# Mutations in a minibinder against a VOC domain-containing protein

Target, a VOC domain-containing protein: MSRAQLALRVSDLEASITFYSKLFGTEPAKRREGYANFAITEPPLKLVLIEGEPGQDTRLDHLGVEVDSTGQVNAATTRLRDAGLATFEENDTSCCYALQDKVWVHGPGQEPWEVYVVKADADALGKSAAPNATGDGCHTTQAPEPASASAGCGCG

Starting binder: NDFIITFDKDKGVELEIFDENDDPDDILRIYLYFLSPDKYSIELEFKGRRIRLDLSRFRRRRRR

Computed backbone of the complex, before any changes:
Amino acid sequence: MSRAQLALRVSDLEASITFYSKLFGTEPAKRREGYANFAITEPPLKLVLIEGEPGQDTRLDHLGVEVDSTGQVNAATTRLRDAGLATFEENDTSCCYALQDKVWVHGPGQEPWEVYVVKADADALGKSAAPNATGDGCHTTQAPEPASASAGCGCG
Amino acid sequence: NDFIITFDKDKGVELEIFDENDDPDDILRIYLYFLSPDKYSIELEFKGRRIRLDLSRFRRRRRR
Repeated sequence: MSRAQLALRVSDLEASITFYSKLFGTEPAKRREGYANFAITEPPLKLVLIEGEPGQDTRLDHLGVEVDSTGQVNAATTRLRDAGLATFEENDTSCCYALQDKVWVHGPGQEPWEVYVVKADADALGKSAAPNATGDGCHTTQAPEPASASAGCGCG
Repeated sequence: NDFIITFDKDKGVELEIFDENDDPDDILRIYLYFLSPDKYSIELEFKGRRIRLDLSRFRRRRRR
């Protein structure tokens, strides 16, 4: 039901895709410029690869848990807060062609963890016809912004 | 709930993902530990199989 998410920042996306396809025995489920993910069934893992600076070693970008409903995100938020963690919620946030509800917490090494649900997939966004996607321009890319959610648009 | 995250300053972080059917053979465990100032490890364990990824530490700059 839930699926773990592991998001890595890699210096050579194509080489990383080749390596992880062999390691897990599956091809990417999604590929975009600078981005790929794998929907691995065994183990139940969403592996996300984000292209970073050339010449850098692979490093952890963030971790997460994909759940099935906003209710599960809300339950997780309550439980994490009751455990004394600072939580940061983003509801109805649009990120990388997906409408999501999510909560962030940070681990003891400052690593970001998100618990999130995808409420609408890329097909639904395509059906709503994002009006600013025309031709070759900048589709998209959410501006690089908010530092507080620097891993934020994980695009999982 | 179908997952638990445990934060431990000495051992690192452990995530457990449970099947809603409560099948113990379907628990995914992810362990994150720091091996050295420059390296850490992520270990995934599922149905008795283990995969280990050794990663460089996230680059940190002192600020201020």

All structures and binding outcomes here come from computational prediction, not measurement.

## F46I and S56N

In the starting binder, Phe46 rests on target Glu42, Pro43 and Pro44, and Ser56 forms a backbone hydrogen bond with target Thr58. Introducing F46I and S56N gives looser predicted binding. No reliable complex emerges, so the cause is uncertain, although isoleucine may cover the prolines less well than an aromatic ring.

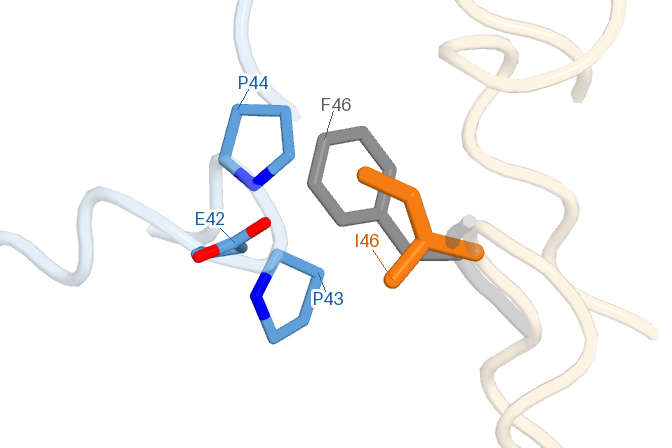
F46I beside target Glu42, Pro43 and Pro44, with the old side chain gray, the new one orange and target residues blue. Throughout, dashed lines are the polar contacts of just the one model drawn; only those that persist from model to model count as bonds in the text.

## F3Y and L28F

Binder Phe3 contacts target Val65 and Val115, while Leu28 lies against target Pro43 and Pro44. Together, F3Y and L28F greatly improve predicted binding, and this variant becomes the running best. Tyr3 retains target Val65, Phe28 adds target Ala4 and Leu45, and binder Arg57 gains a hydrogen bond to the backbone of target Gly109. Broader packing by Phe28 plausibly helps, but neither mutation is tested alone.

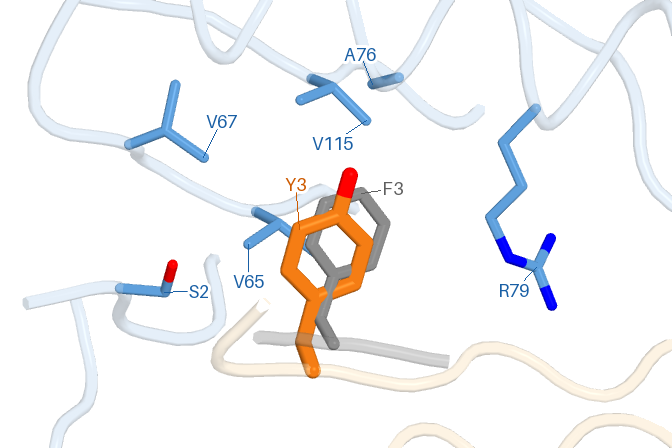
F3Y near target Val65, Arg79 and Val115.

## F7L and I42V

Binder Phe7 sits among target Leu85, Gly107, Pro108 and Trp113, and Ile42 meets target Leu60. Prediction places F7L with I42V far below the running best. Leu7 only grazes target Pro108, and binder Ile5 loses target Trp113. Val42 shifts to target Leu6, while binder Leu32 gains target Leu63. The vacated aromatic site is a likely cause, though the two mutations are confounded.

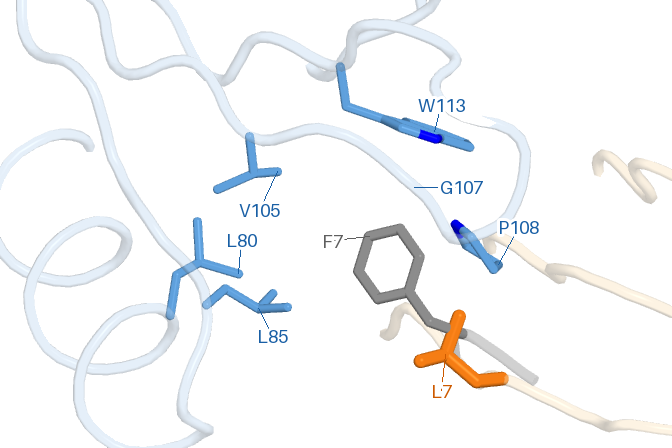
F7L among target Leu85, Gly107, Pro108 and Trp113.

## K9A

K9A trims a binder loop lysine that only brushes target Pro108. This variant is predicted to bind about as strongly as the running best, which stays unchanged. Ala9 makes the same marginal contact, suggesting that the lysine's length and charge contribute little.

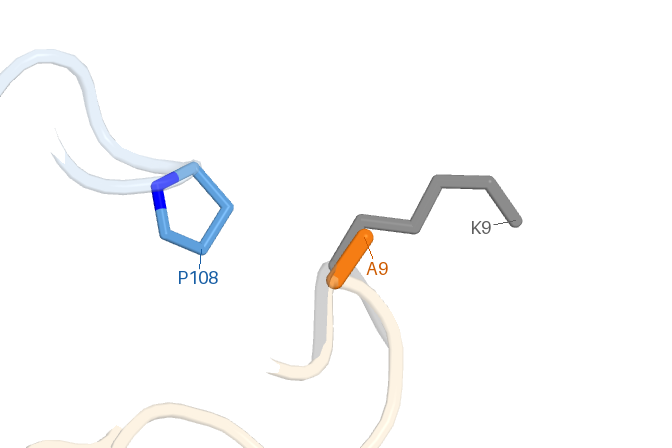
K9A beside target Pro108.

## D8S and I42L

Binder loop residue Asp8 skims target Pro108, and Ile42, on strand 4, contacts target Leu60. With D8S and I42L, predicted binding holds roughly steady, and neither is retained. Ser8 remains peripheral, Leu42 meets target Leu6, and binder Leu32 picks up target Leu60. The hydrophobic contacts appear to rearrange without net benefit.

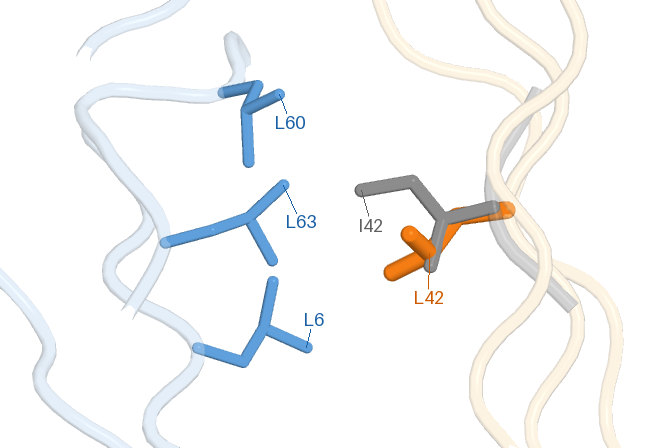
I42L near target Leu6, Leu60 and Leu63.

## R61Y

Binder Arg61 lies near another positive charge, target Arg59. R61Y does essentially nothing to predicted binding and is not carried forward. Tyr61 finds no lasting partner, and the repulsion it removes is probably minor in this tail.

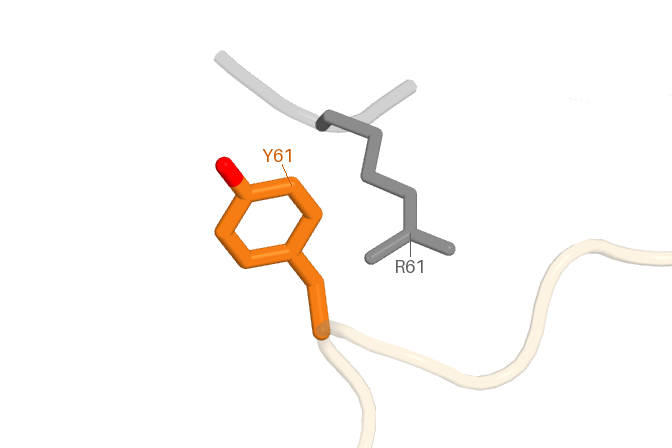
R61Y, with the earlier binder superimposed on the new pose and no target residue close enough to draw.

## L32R

Binder Leu32, on strand 3, leans against target Glu111. The model ranks L32R far below the running best and finds no dependable binding arrangement. Although arginine could in principle pair with glutamate, this position seems to need compact nonpolar packing more than an opposite charge.

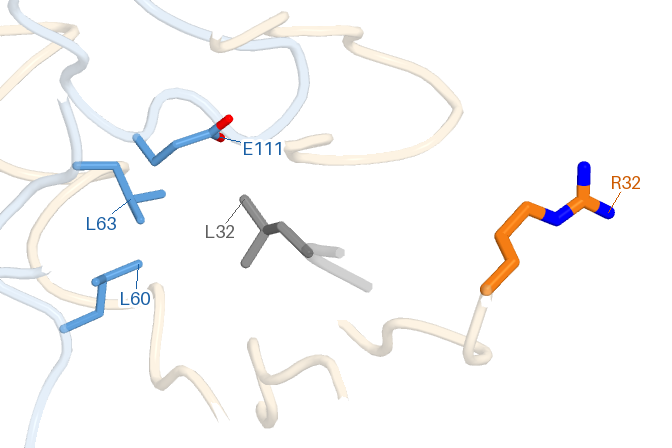
L32R superimposed on the earlier pose, near target Leu60, Leu63 and Glu111.

## V13I and R59D

Binder Val13 contacts target Pro108 and Trp113, whereas binder Arg59 has no consistent partner. The V13I and R59D variant is expected to bind much more weakly than the running best, and its placement is unresolved. Isoleucine might crowd a snug site, or aspartate might disturb local electrostatics.

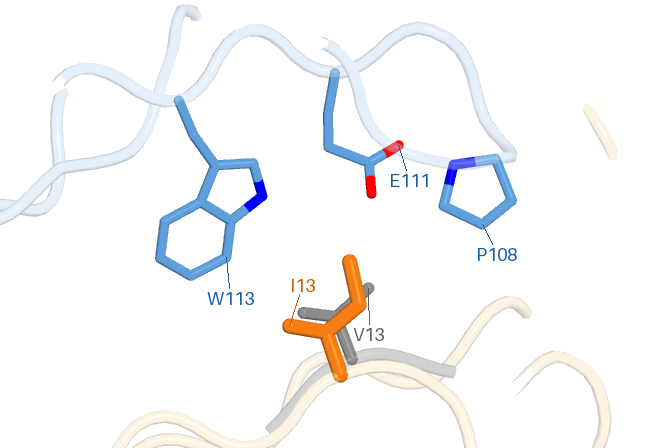
V13I beside target Pro108, Glu111 and Trp113.

## L32N and R57Y

Binder Leu32 touches target Glu111, and Arg57 hydrogen-bonds to the backbone of target Gly109. Introducing L32N and R57Y gives much looser predicted binding, with no well-defined complex. Asparagine makes a packing position polar, and tyrosine removes the guanidinium donor, so either could be responsible.

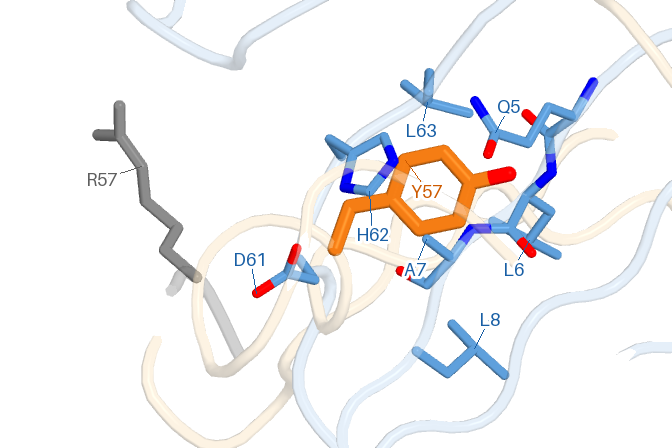
R57Y superimposed on the earlier pose, near target Leu6, Leu8, Asp61 and His62.

## Y3P

Binder Tyr3, on strand 1, lies against target Val65. Y3P sharply reduces predicted binding and leaves the bound geometry uncertain. Proline lacks both the aromatic ring and the backbone amide hydrogen, so it probably harms packing and strand structure together.

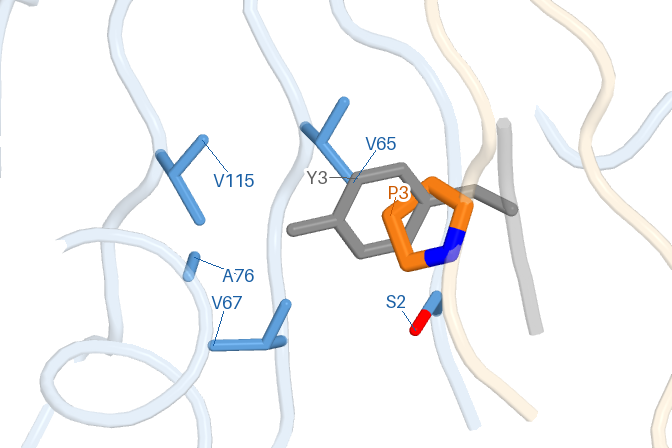
Y3P near target Val65, Val67 and Val115.

## V13I and F34D

Binder Val13 meets target Pro108 and Trp113, while Phe34 covers target Pro108, Gly109 and Glu111. Prediction puts V13I with F34D far below the running best, without a trustworthy pose. Aspartate removes a ring and may repel target Glu111. However, both variants containing V13I fare badly, so that mutation also remains suspect.

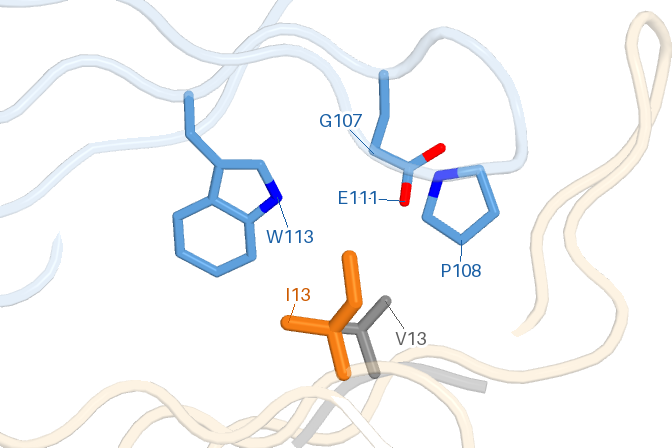
V13I near target Gly107, Pro108, Glu111 and Trp113.

## F28Y and F58Y

Binder Phe28 nestles against target Ala4, Pro43, Pro44 and Leu45, and the backbone of Phe58 pairs with that of target Leu60. With F28Y and F58Y, the binder is predicted to bind far more weakly than the running best. No credible complex shows why. Each mutation adds only a hydroxyl, which may be costly to bury in the nonpolar site around binder position 28.

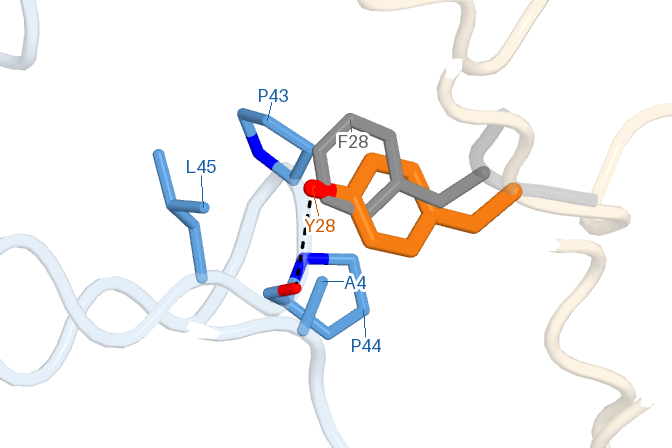
F28Y among target Ala4, Pro43, Pro44 and Leu45.

## I30Y and R61D

Binder Ile30 contacts target Ala4, and binder Arg61 sits near target Arg59. Introducing I30Y and R61D greatly loosens predicted binding, and the binder cannot be placed reliably. Because losing Arg61 is tolerated in R61Y, crowding by Tyr30 seems the likelier cause, though aspartate may also contribute.

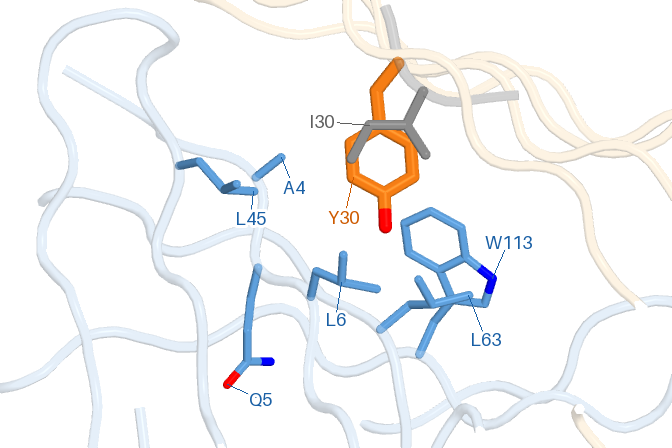
I30Y near target Ala4, Leu6, Leu45 and Leu63.

## Y40Q

Binder Tyr40 touches target Leu60 and Glu111 and hydrogen-bonds to the backbone of target Gly109. Y40Q reduces predicted binding. Gln40 keeps only target Leu60, which binder Ile42 loses. New contacts from binder Tyr3 to target Val115 and binder Leu44 to target Phe24 apparently cannot replace tyrosine's combination of ring and hydroxyl.

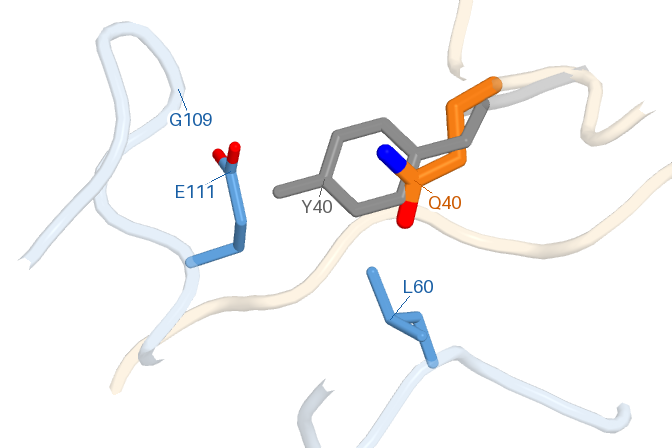
Y40Q beside target Leu60, Gly109 and Glu111.

## F46W

Binder Phe46 covers target Glu42, Pro43 and Pro44. The model places F46W above the running best, and the mutation is carried forward. Trp46 contacts target Glu42 and Pro43, while binder Lys47 loses its salt bridge to target Glu42. The contacts do not explain the gain, although the broader ring may fit this surface better.

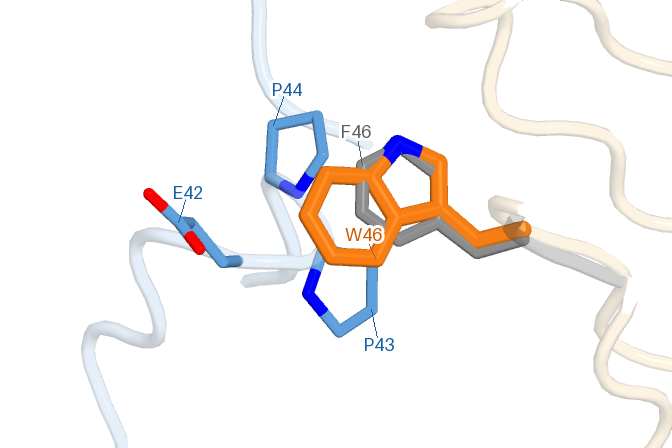
F46W beside target Glu42, Pro43 and Pro44.

## I42V and F58Q

Binder Ile42 contacts target Leu60, and Phe58 now has no persistent partner. The I42V and F58Q variant is predicted to bind more strongly than the running best and replaces it. Val42 meets target Leu6, Gln58 lightly touches target Arg59, and binder Ile30 regains target Ala4. Closer seating of the sheet or a more polar loop could account for the gain. The result also points to F7L as the likelier liability in its earlier pairing with I42V.

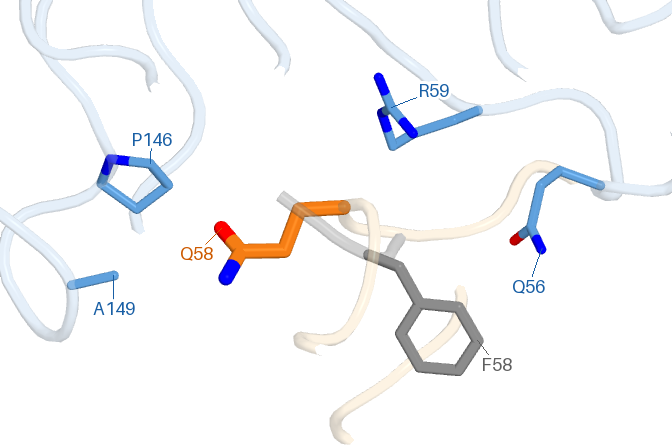
F58Q near target Gln56 and Arg59.

## K39N and R57Q

Binder Lys39 makes no stable target contact, while Arg57 donates a hydrogen bond to the backbone of target Gly109. With K39N and R57Q, predicted binding becomes much looser. Neither new residue engages the target steadily, and binder Ser56 loses its contact with target Arg59 and its backbone bond to target Leu60. Added packing by binder Tyr3, Leu32 and Phe34 does not compensate. Arg57 may anchor this segment, although its effect is not isolated.

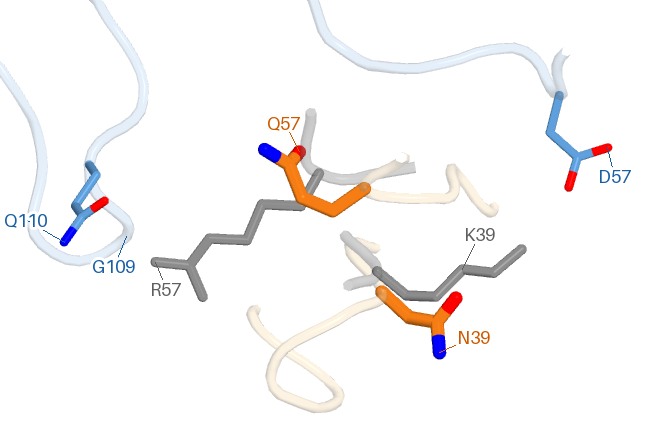
R57Q and K39N with target Asp57, Gly109 and Gln110.

## V42F

Binder Val42 rests on target Leu6. V42F severely reduces predicted binding, and no convincing pose remains. Since valine, isoleucine and leucine can all be accommodated here, the ring is probably too bulky.

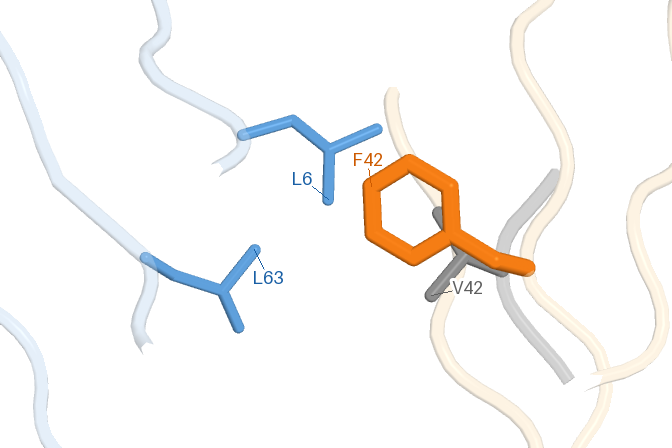
V42F beside target Leu6 and Leu63.

## F3Y, L28F, I42V, F46W and F58Q combined

The overall best design carries these mutations and is predicted to bind far better than the starting binder, through a confidently modelled interface.

Final binder: NDYIITFDKDKGVELEIFDENDDPDDIFRIYLYFLSPDKYSVELEWKGRRIRLDLSRQRRRRRR

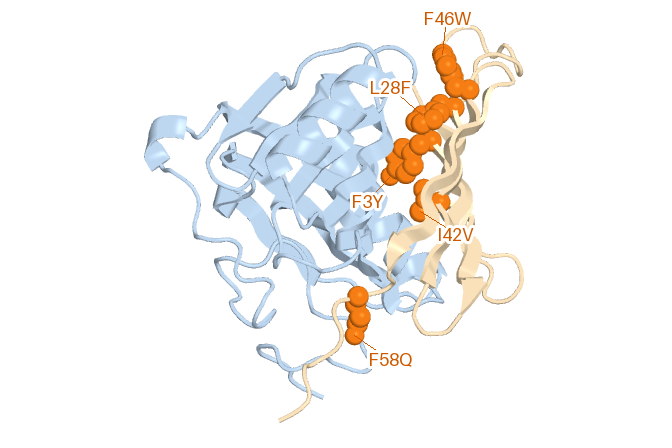
The final complex, with the target pale blue, the binder pale orange and side chains that differ from the start as orange spheres.

## What the predictions favor

The predictions favor a largely hydrophobic sheet with aromatic residues around an aliphatic center. On one side, binder Phe28 and Trp46 cover the target surface around Pro43. On the other, binder Phe7, supported by Ile5, Val13, Leu15 and Phe34, covers the region of target Pro108 and Trp113. Binder Tyr3 contacts target Val65 and, in the final model, hydrogen-bonds to target Arg79. Binder positions 30, 32 and 42 appear to suit compact nonpolar side chains.

Other polar contacts engage the target's backbone: binder Tyr40 and Arg57 bond to target Gly109, and binder Ser56 pairs with target Thr58 and Leu60. Binder positions 9 and 61 tolerate the single mutations tried.

In the binder, the predictions disfavor proline at 3, arginine at 32, glutamine at 40 and phenylalanine at 42. Paired mutations argue, less conclusively, against shrinking Phe7, enlarging Val13 or Ile30, adding a hydroxyl to Phe28, removing the ring at 34 or 46, and replacing Arg57.